Researcher: The target is a transposase from Cyanophyceae, possibly a single domain of it: MSEATLSISITELIPMLTAIAERNWEKFKEVEKQFVTKHGVEAWEEFFAFRLKPALDKDSDRWLLIQWCSQGIKSIKTVA

The starting binder is a nanobody, numbered sequentially along its chain: QLQLVESGGGLVQAGGSMRLSCAASGTISDYYFGWHRQAPGKQRELVARIVEDIAVYDDSVKGRFTISRDNTKNTVYLQMNSLKVEDTAVYYCAAYDERKRFWFPEPAYWGQGTQVTVSS

Backbone model:
Amino acid sequence: MSEATLSISITELIPMLTAIAERNWEKFKEVEKQFVTKHGVEAWEEFFAFRLKPALDKDSDRWLLIQWCSQGIKSIKTVA
Amino acid sequence: QLQLVESGGGLVQAGGSMRLSCAASGTISDYYFGWHRQAPGKQRELVARIVEDIAVYDDSVKGRFTISRDNTKNTVYLQMNSLKVEDTAVYYCAAYDERKRFWFPEPAYWGQGTQVTVSS
Repeated sequence: MSEATLSISITELIPMLTAIAERNWEKFKEVEKQFVTKHGVEAWEEFFAFRLKPALDKDSDRWLLIQWCSQGIKSIKTVA
Repeated sequence: QLQLVESGGGLVQAGGSMRLSCAASGTISDYYFGWHRQAPGKQRELVARIVEDIAVYDDSVKGRFTISRDNTKNTVYLQMNSLKVEDTAVYYCAAYDERKRFWFPEPAYWGQGTQVTVSS
């Protein structure tokens, strides 16, 4: 199906936009995980590209990108 | 559809500098990039990632390493200064598909790696 139904898009979009507006990365990750568990990775790719990203203002888009880009950053194992 | 080839590795004394290059063959407009490293007997770990004008670094290399990107040459660089023996590792270039974002980035492509050995 090339287009998501309107009800799916609204149902999934609002909680993600809410988490982003709150600058709450942990909440965003949880909502994203739930989406992927329910609909799969390919649906997430389409939803992100066509629904979520176009709905973001510039500051929110940049904040989200910084959070995602920073994932996996770890110190070398030290006592500090 | 994207191939990554690292170069610039080798042997260097502690305190020295080295620049790694990652040449990308193909269209790079939909990707962003990072450098990872794997020391002997250890898991591969993220060193740095670059997207647009944003660069992020692991705390162990912050202030010593600089990631950069030259879109006209389809090349990503890692400038490594003040090298330490603990920086000894195979360094890998990685490309991430901007449109396949999850809460945890997964590389779509990896290079073959280039060895960096820092001697005391």

How does it sit?

Modeller: All structures and binding effects here are computed, not measured. The binder's CDR2 lies along target R62, L65, I66, C69 and I73. Binder Y32, Y96, R101 and P105 gather around target W68. In CDR3, F102 reaches target V41 and W44, and W103 meets target K29, E32 and K33.

Researcher: Binder R101 rests on target F48 and W68, near the like-charged K53, and its backbone hydrogen-bonds to target W44. Does R101->Y cost us any binding?

Modeller: No, predicted binding holds. Tyrosine only grazes target W44 and W68, but new packing elsewhere may compensate. We keep arginine.

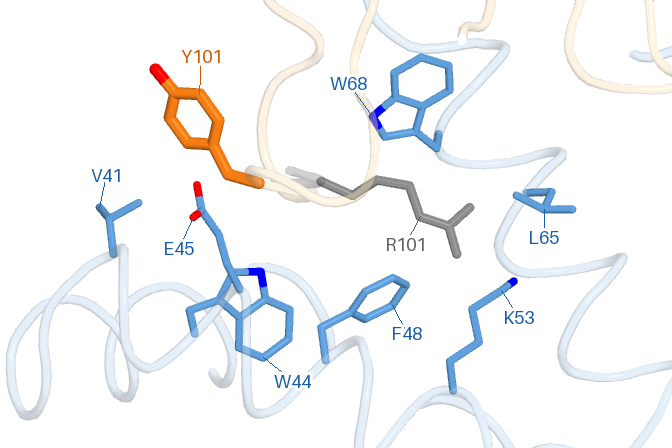
R101->Y, old side chain gray and new orange, with target residues including W44, F48 and W68 in blue. The close-ups each come from a single predicted structure, whose polar contacts are dashed; the text follows the consensus of the predictions, so the two can differ.

Researcher: Binder Y57 just brushes target I73. Is Y57->R predicted to be the better binder?

Modeller: No, predicted comparable. Arginine makes equally little contact, suggesting a peripheral position. Tyrosine stays.

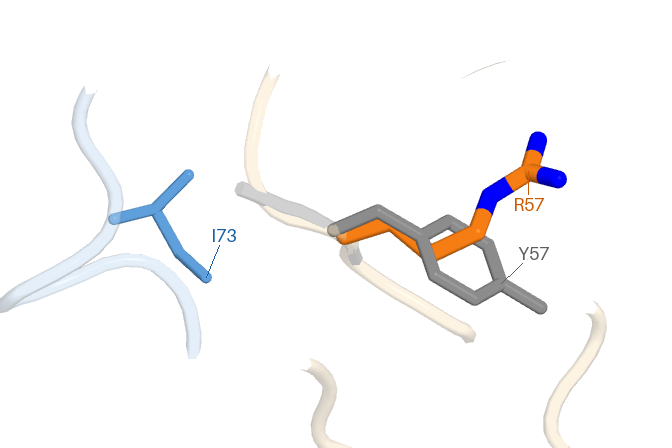
Y57->R beside target I73.

Researcher: Back at binder R101, against target F48 and W68, does R101->M improve binding?

Modeller: No, it's predicted to be roughly neutral. Methionine keeps the backbone bond to target W44 and the contact with W68, but misses F48, perhaps offsetting any relief of charge repulsion. The starting sequence remains the working design.

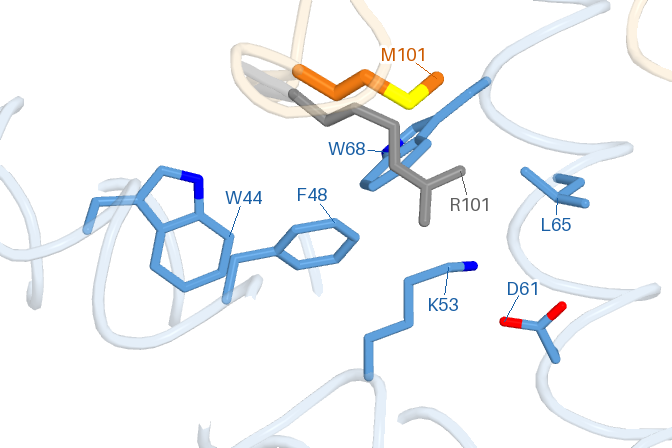
R101->M with target W44, F48, K53 and W68.

Researcher: Binder V51, in CDR2, touches target L65 and C69. How would you categorise V51->A?

Modeller: Strongly affinity-enhancing in the predictions, and this mutant becomes the working design. Alanine keeps both contacts, while binder R49, I54 and V56 gain packing against target W68, C69 and S70, respectively. The smaller side chain probably lets CDR2 settle closer to the helix.

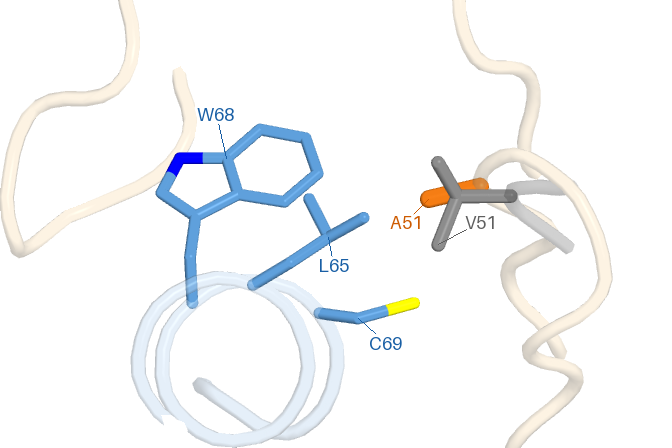
V51->A with target L65, W68 and C69.

Researcher: Binder V56 now lies against target C69, S70 and I73. Does V56->T strengthen or weaken the complex?

Modeller: Neither, as modelled, so valine stays. The similarly shaped threonine keeps those contacts and hydrogen-bonds to the backbone of target C69. That bond may only repay the cost of taking its hydroxyl out of water.

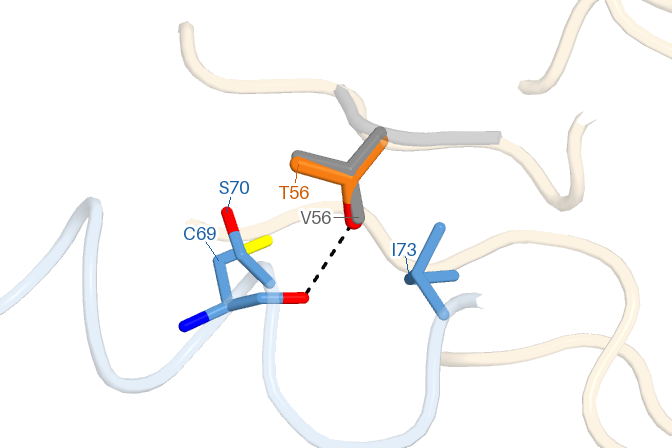
V56->T with target C69, S70 and I73.

Researcher: Binder P105, in CDR3, sits against target W68 and Q71. Does P105->L cost us anything?

Modeller: Yes, predicted binding drops. Leucine touches the same residues, and hydrogen bonds appear elsewhere, so the contacts don't explain it. Proline's rigid ring may help hold the loop's shape.

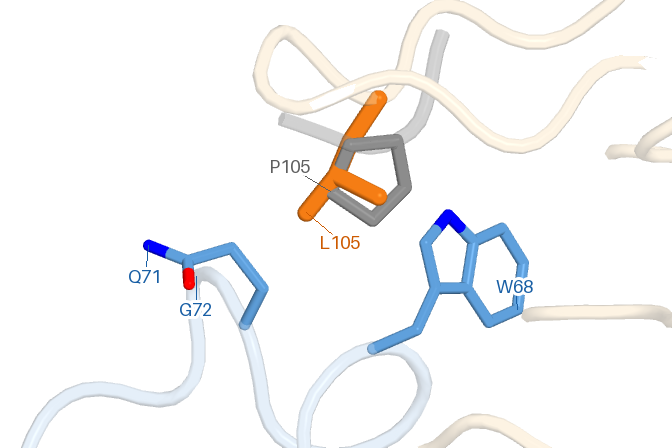
P105->L with target W68, Q71 and G72.

Researcher: Binder Y32, in CDR1, spans target L65 and W68. Is Y32->E predicted to bind better?

Modeller: No, predicted worse. Glutamate retains only target W68. Binder A51 also loses target L65, and binder R101 loses a salt bridge it makes to target D61 in the working design. A charge probably suits this hydrophobic patch poorly.

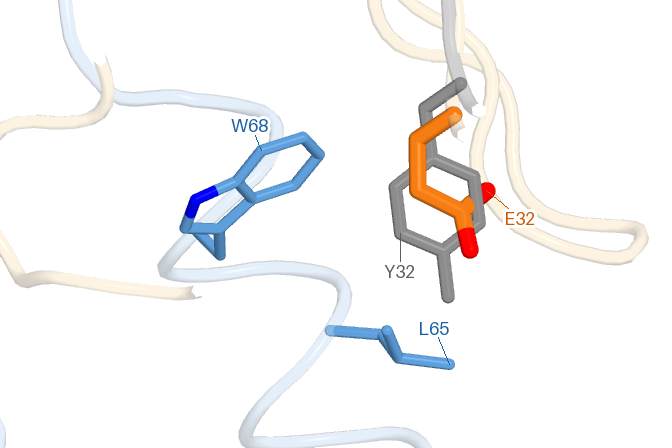
Y32->E with target L65 and W68.

Researcher: Binder Y32, Y96 and P105 all contact target W68. Does Y32->T + Y96->R + P105->L improve binding?

Modeller: No, it makes predicted binding far worse. Binder T32 and R96 still meet target W68, but L105 hardly reaches it. Position 32 loses target L65, and the CDR2 packing gained with V51->A disappears. The fit around the helix seems to loosen, though each mutation's share is unclear.

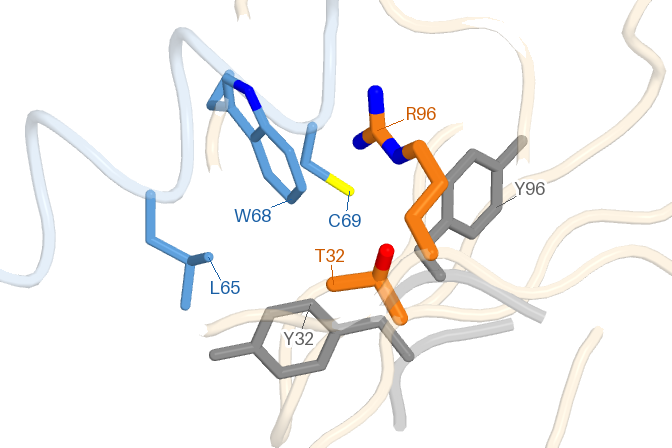
Y32->T + Y96->R with target L65, W68 and C69.

Researcher: Binder E52 touches target L65, and binder E98 skims target F48. Binder R101 contacts target F48, L65 and W68 and pairs with D61. Categorise E52->G + E98->M + R101->F.

Modeller: Affinity-enhancing, as computed, and all three enter the working design. Binder G52 and M98 make no lasting target contact. Binder F101 nestles against target F48, L64 and W68, with a backbone hydrogen bond to W44, while binder F102 gains target E45. The nonpolar ring plausibly suits that aromatic patch, but this mutant alone cannot assign credit.

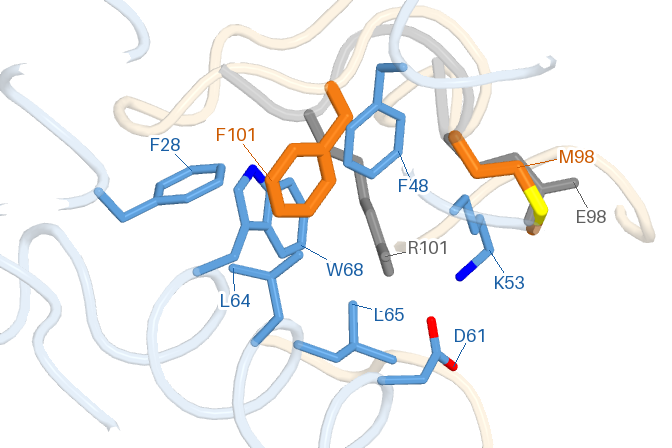
R101->F + E98->M with target F48, L64 and W68.

Researcher: Binder Y32 covers target L65 and W68, binder Y57 grazes target I73, and binder F101 occupies that aromatic patch. Does Y32->L + Y57->F + F101->H strengthen or weaken the complex?

Modeller: It weakens the modelled complex greatly, and the binder shifts. Binder L32 loses target L65, binder F57 changes little, and binder H101 only skims target E32 and W44. Binder F102 loses target W44, E45 and its backbone bond to W68. Displacement of CDR3 is a likely cause, though no single mutation can be blamed.

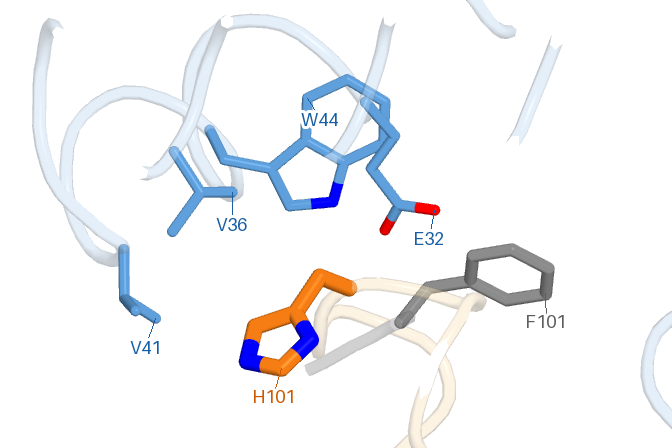
F101->H with target E32, V36, V41 and W44, the old binder overlaid on the new pose.

Researcher: Binder F101 lies against target F48, L64 and W68. Does the reversal F101->R cost us binding?

Modeller: Yes, predicted binding falls. Arginine regains target L65 and the salt bridge to D61, but loses L64 and the W44 bond, and sits near the target's positive K53. This isolates a benefit from phenylalanine. Tyrosine and methionine gave no gain in the starting design, so precise fit probably matters beyond aromaticity or charge removal.

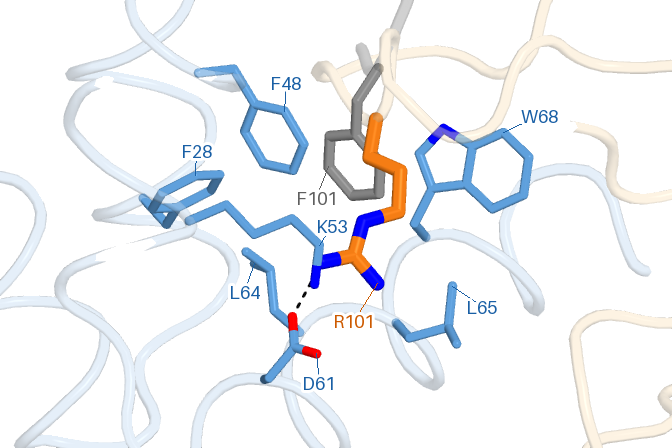
F101->R with target F48, K53, D61, L64 and W68.

Researcher: Binder G52 has no stable target contact. Is G52->E predicted to be the better binder?

Modeller: No, predicted comparable, and glycine stays. Glutamate reaches target L65 but approaches the target's negative D61, so packing and repulsion may cancel.

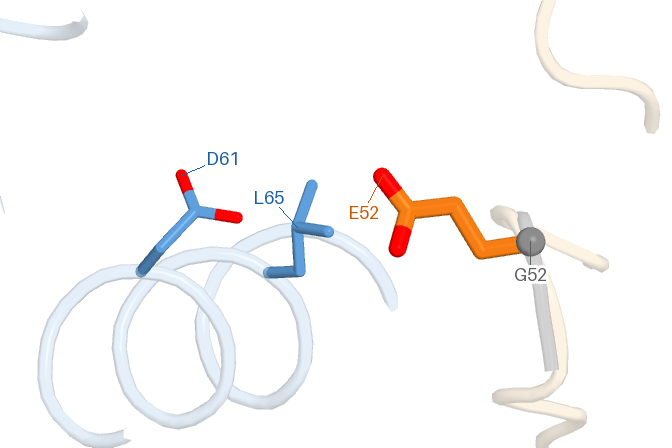
G52->E with target D61 and L65.

Researcher: Returning to binder Y32, on target L65 and W68, does Y32->K improve binding?

Modeller: No, predicted binding worsens. Lysine keeps target W68 but loses L65, just as glutamate did. With either charge faring worse, the likely problem is losing the broad ring that bridges both residues.

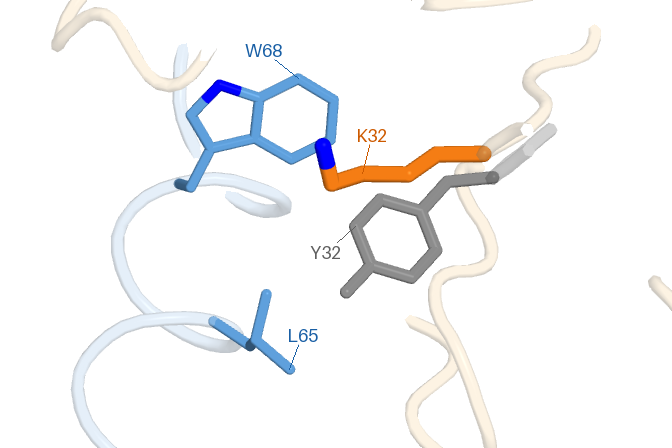
Y32->K with target L65 and W68.

Researcher: Binder Y32 and Y96 flank target W68, while binder F102 rests on target V41, W44 and E45. Categorise Y32->W + Y96->V + F102->K.

Modeller: Strongly affinity-reducing in the predictions. Binder W32 keeps target L65 and W68 and adds C69. However, binder V96 loses steady contact, K102 scarcely reaches target W68, and binder F101 loses its bond to target W44. Removing the CDR3 rings plausibly does the damage, but these mutations are not separated.

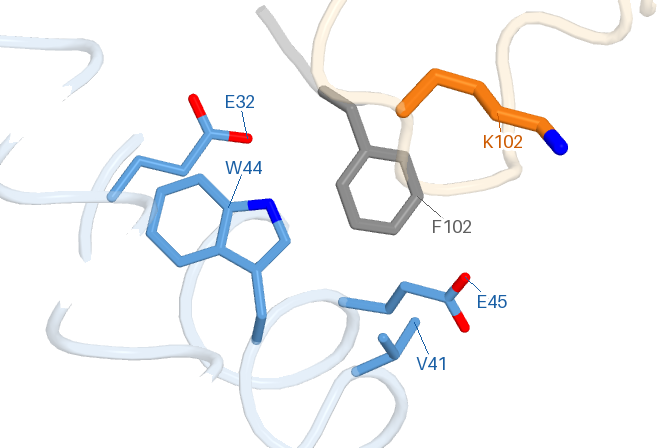
F102->K with target E32, V41, W44 and E45.

Researcher: Binder I54, in CDR2, contacts target R62, L65, I66 and C69. Does I54->V strengthen or weaken the complex?

Modeller: It is predicted to strengthen it, and joins the working design. Valine keeps all those contacts, and binder A51 now reaches target W68. Trimming a side chain may again allow a closer fit against the helix.

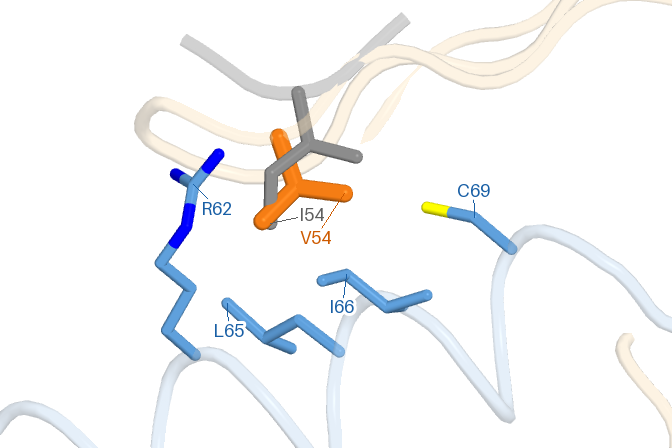
I54->V with target R62, L65, I66 and C69.

Researcher: Binder F101 meets target F48, L64 and W68; binder W103 covers target W25, K29, E32 and K33; binder P105 touches target W68 and Q71. Does F101->Y + W103->R + P105->I cost us anything?

Modeller: Yes, a large loss of binding is predicted. Binder Y101 moves to target V36 and V41, and binder F102 loses target V41 and E45. Binder R103 keeps its backbone bond to target E32 but loses W25 and K33, while binder I105 retains proline's contacts. Together, the mutations probably disrupt how CDR3's rings fit.

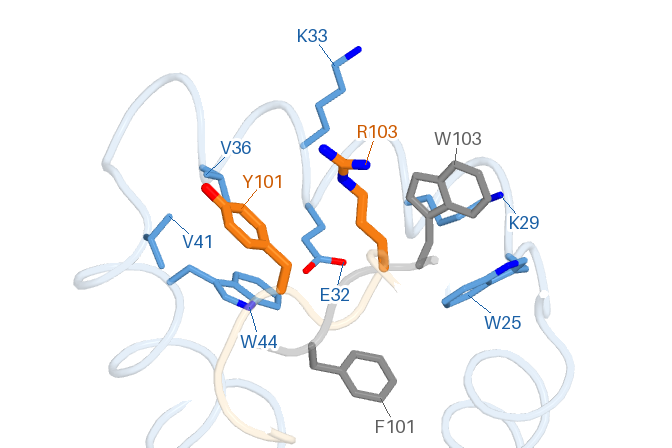
F101->Y + W103->R with target W25, K29, E32, K33, V36 and V41, the old binder overlaid on the new pose.

Researcher: Which design ranks best overall?

Modeller: The one carrying V51->A + E52->G + I54->V + E98->M + R101->F. It is predicted to bind far better than the start, with a confidently modelled interface: QLQLVESGGGLVQAGGSMRLSCAASGTISDYYFGWHRQAPGKQRELVARIAGDVAVYDDSVKGRFTISRDNTKNTVYLQMNSLKVEDTAVYYCAAYDMRKFFWFPEPAYWGQGTQVTVSS

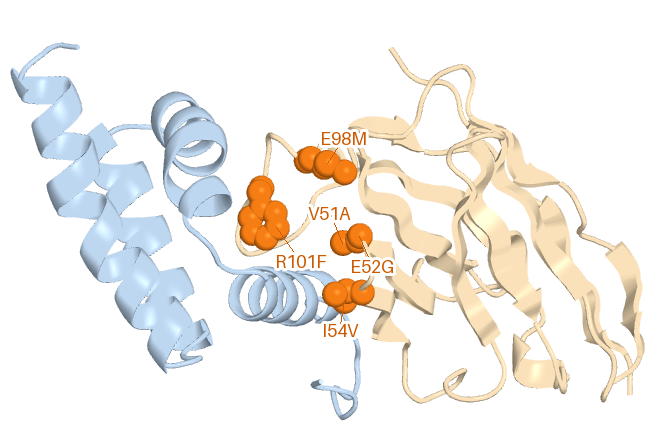
The final complex, target pale blue and binder pale orange, with side chains that differ from the start as orange spheres.

Researcher: What does this target want from a binder?

Modeller: The predictions favor rings around target W68: binder Y32 bridging to target L65, binder F101 reaching target F48 and L64, and proline at binder position 105. Binder Y96, F102 and W103 also look worth keeping, although they change only in combined mutants.

In CDR2, the predictions favor compact nonpolar side chains, alanine at 51 and valine at 54, alongside binder R49 hydrogen-bonding to the backbone of target C69 and Q71. Binder positions 52, 56 and 57 tolerate the substitutions tried, and M98 has no separate evidence of benefit. They argue against a charge at binder position 32, arginine in place of F101, leucine at 105, and replacing several interface rings at once.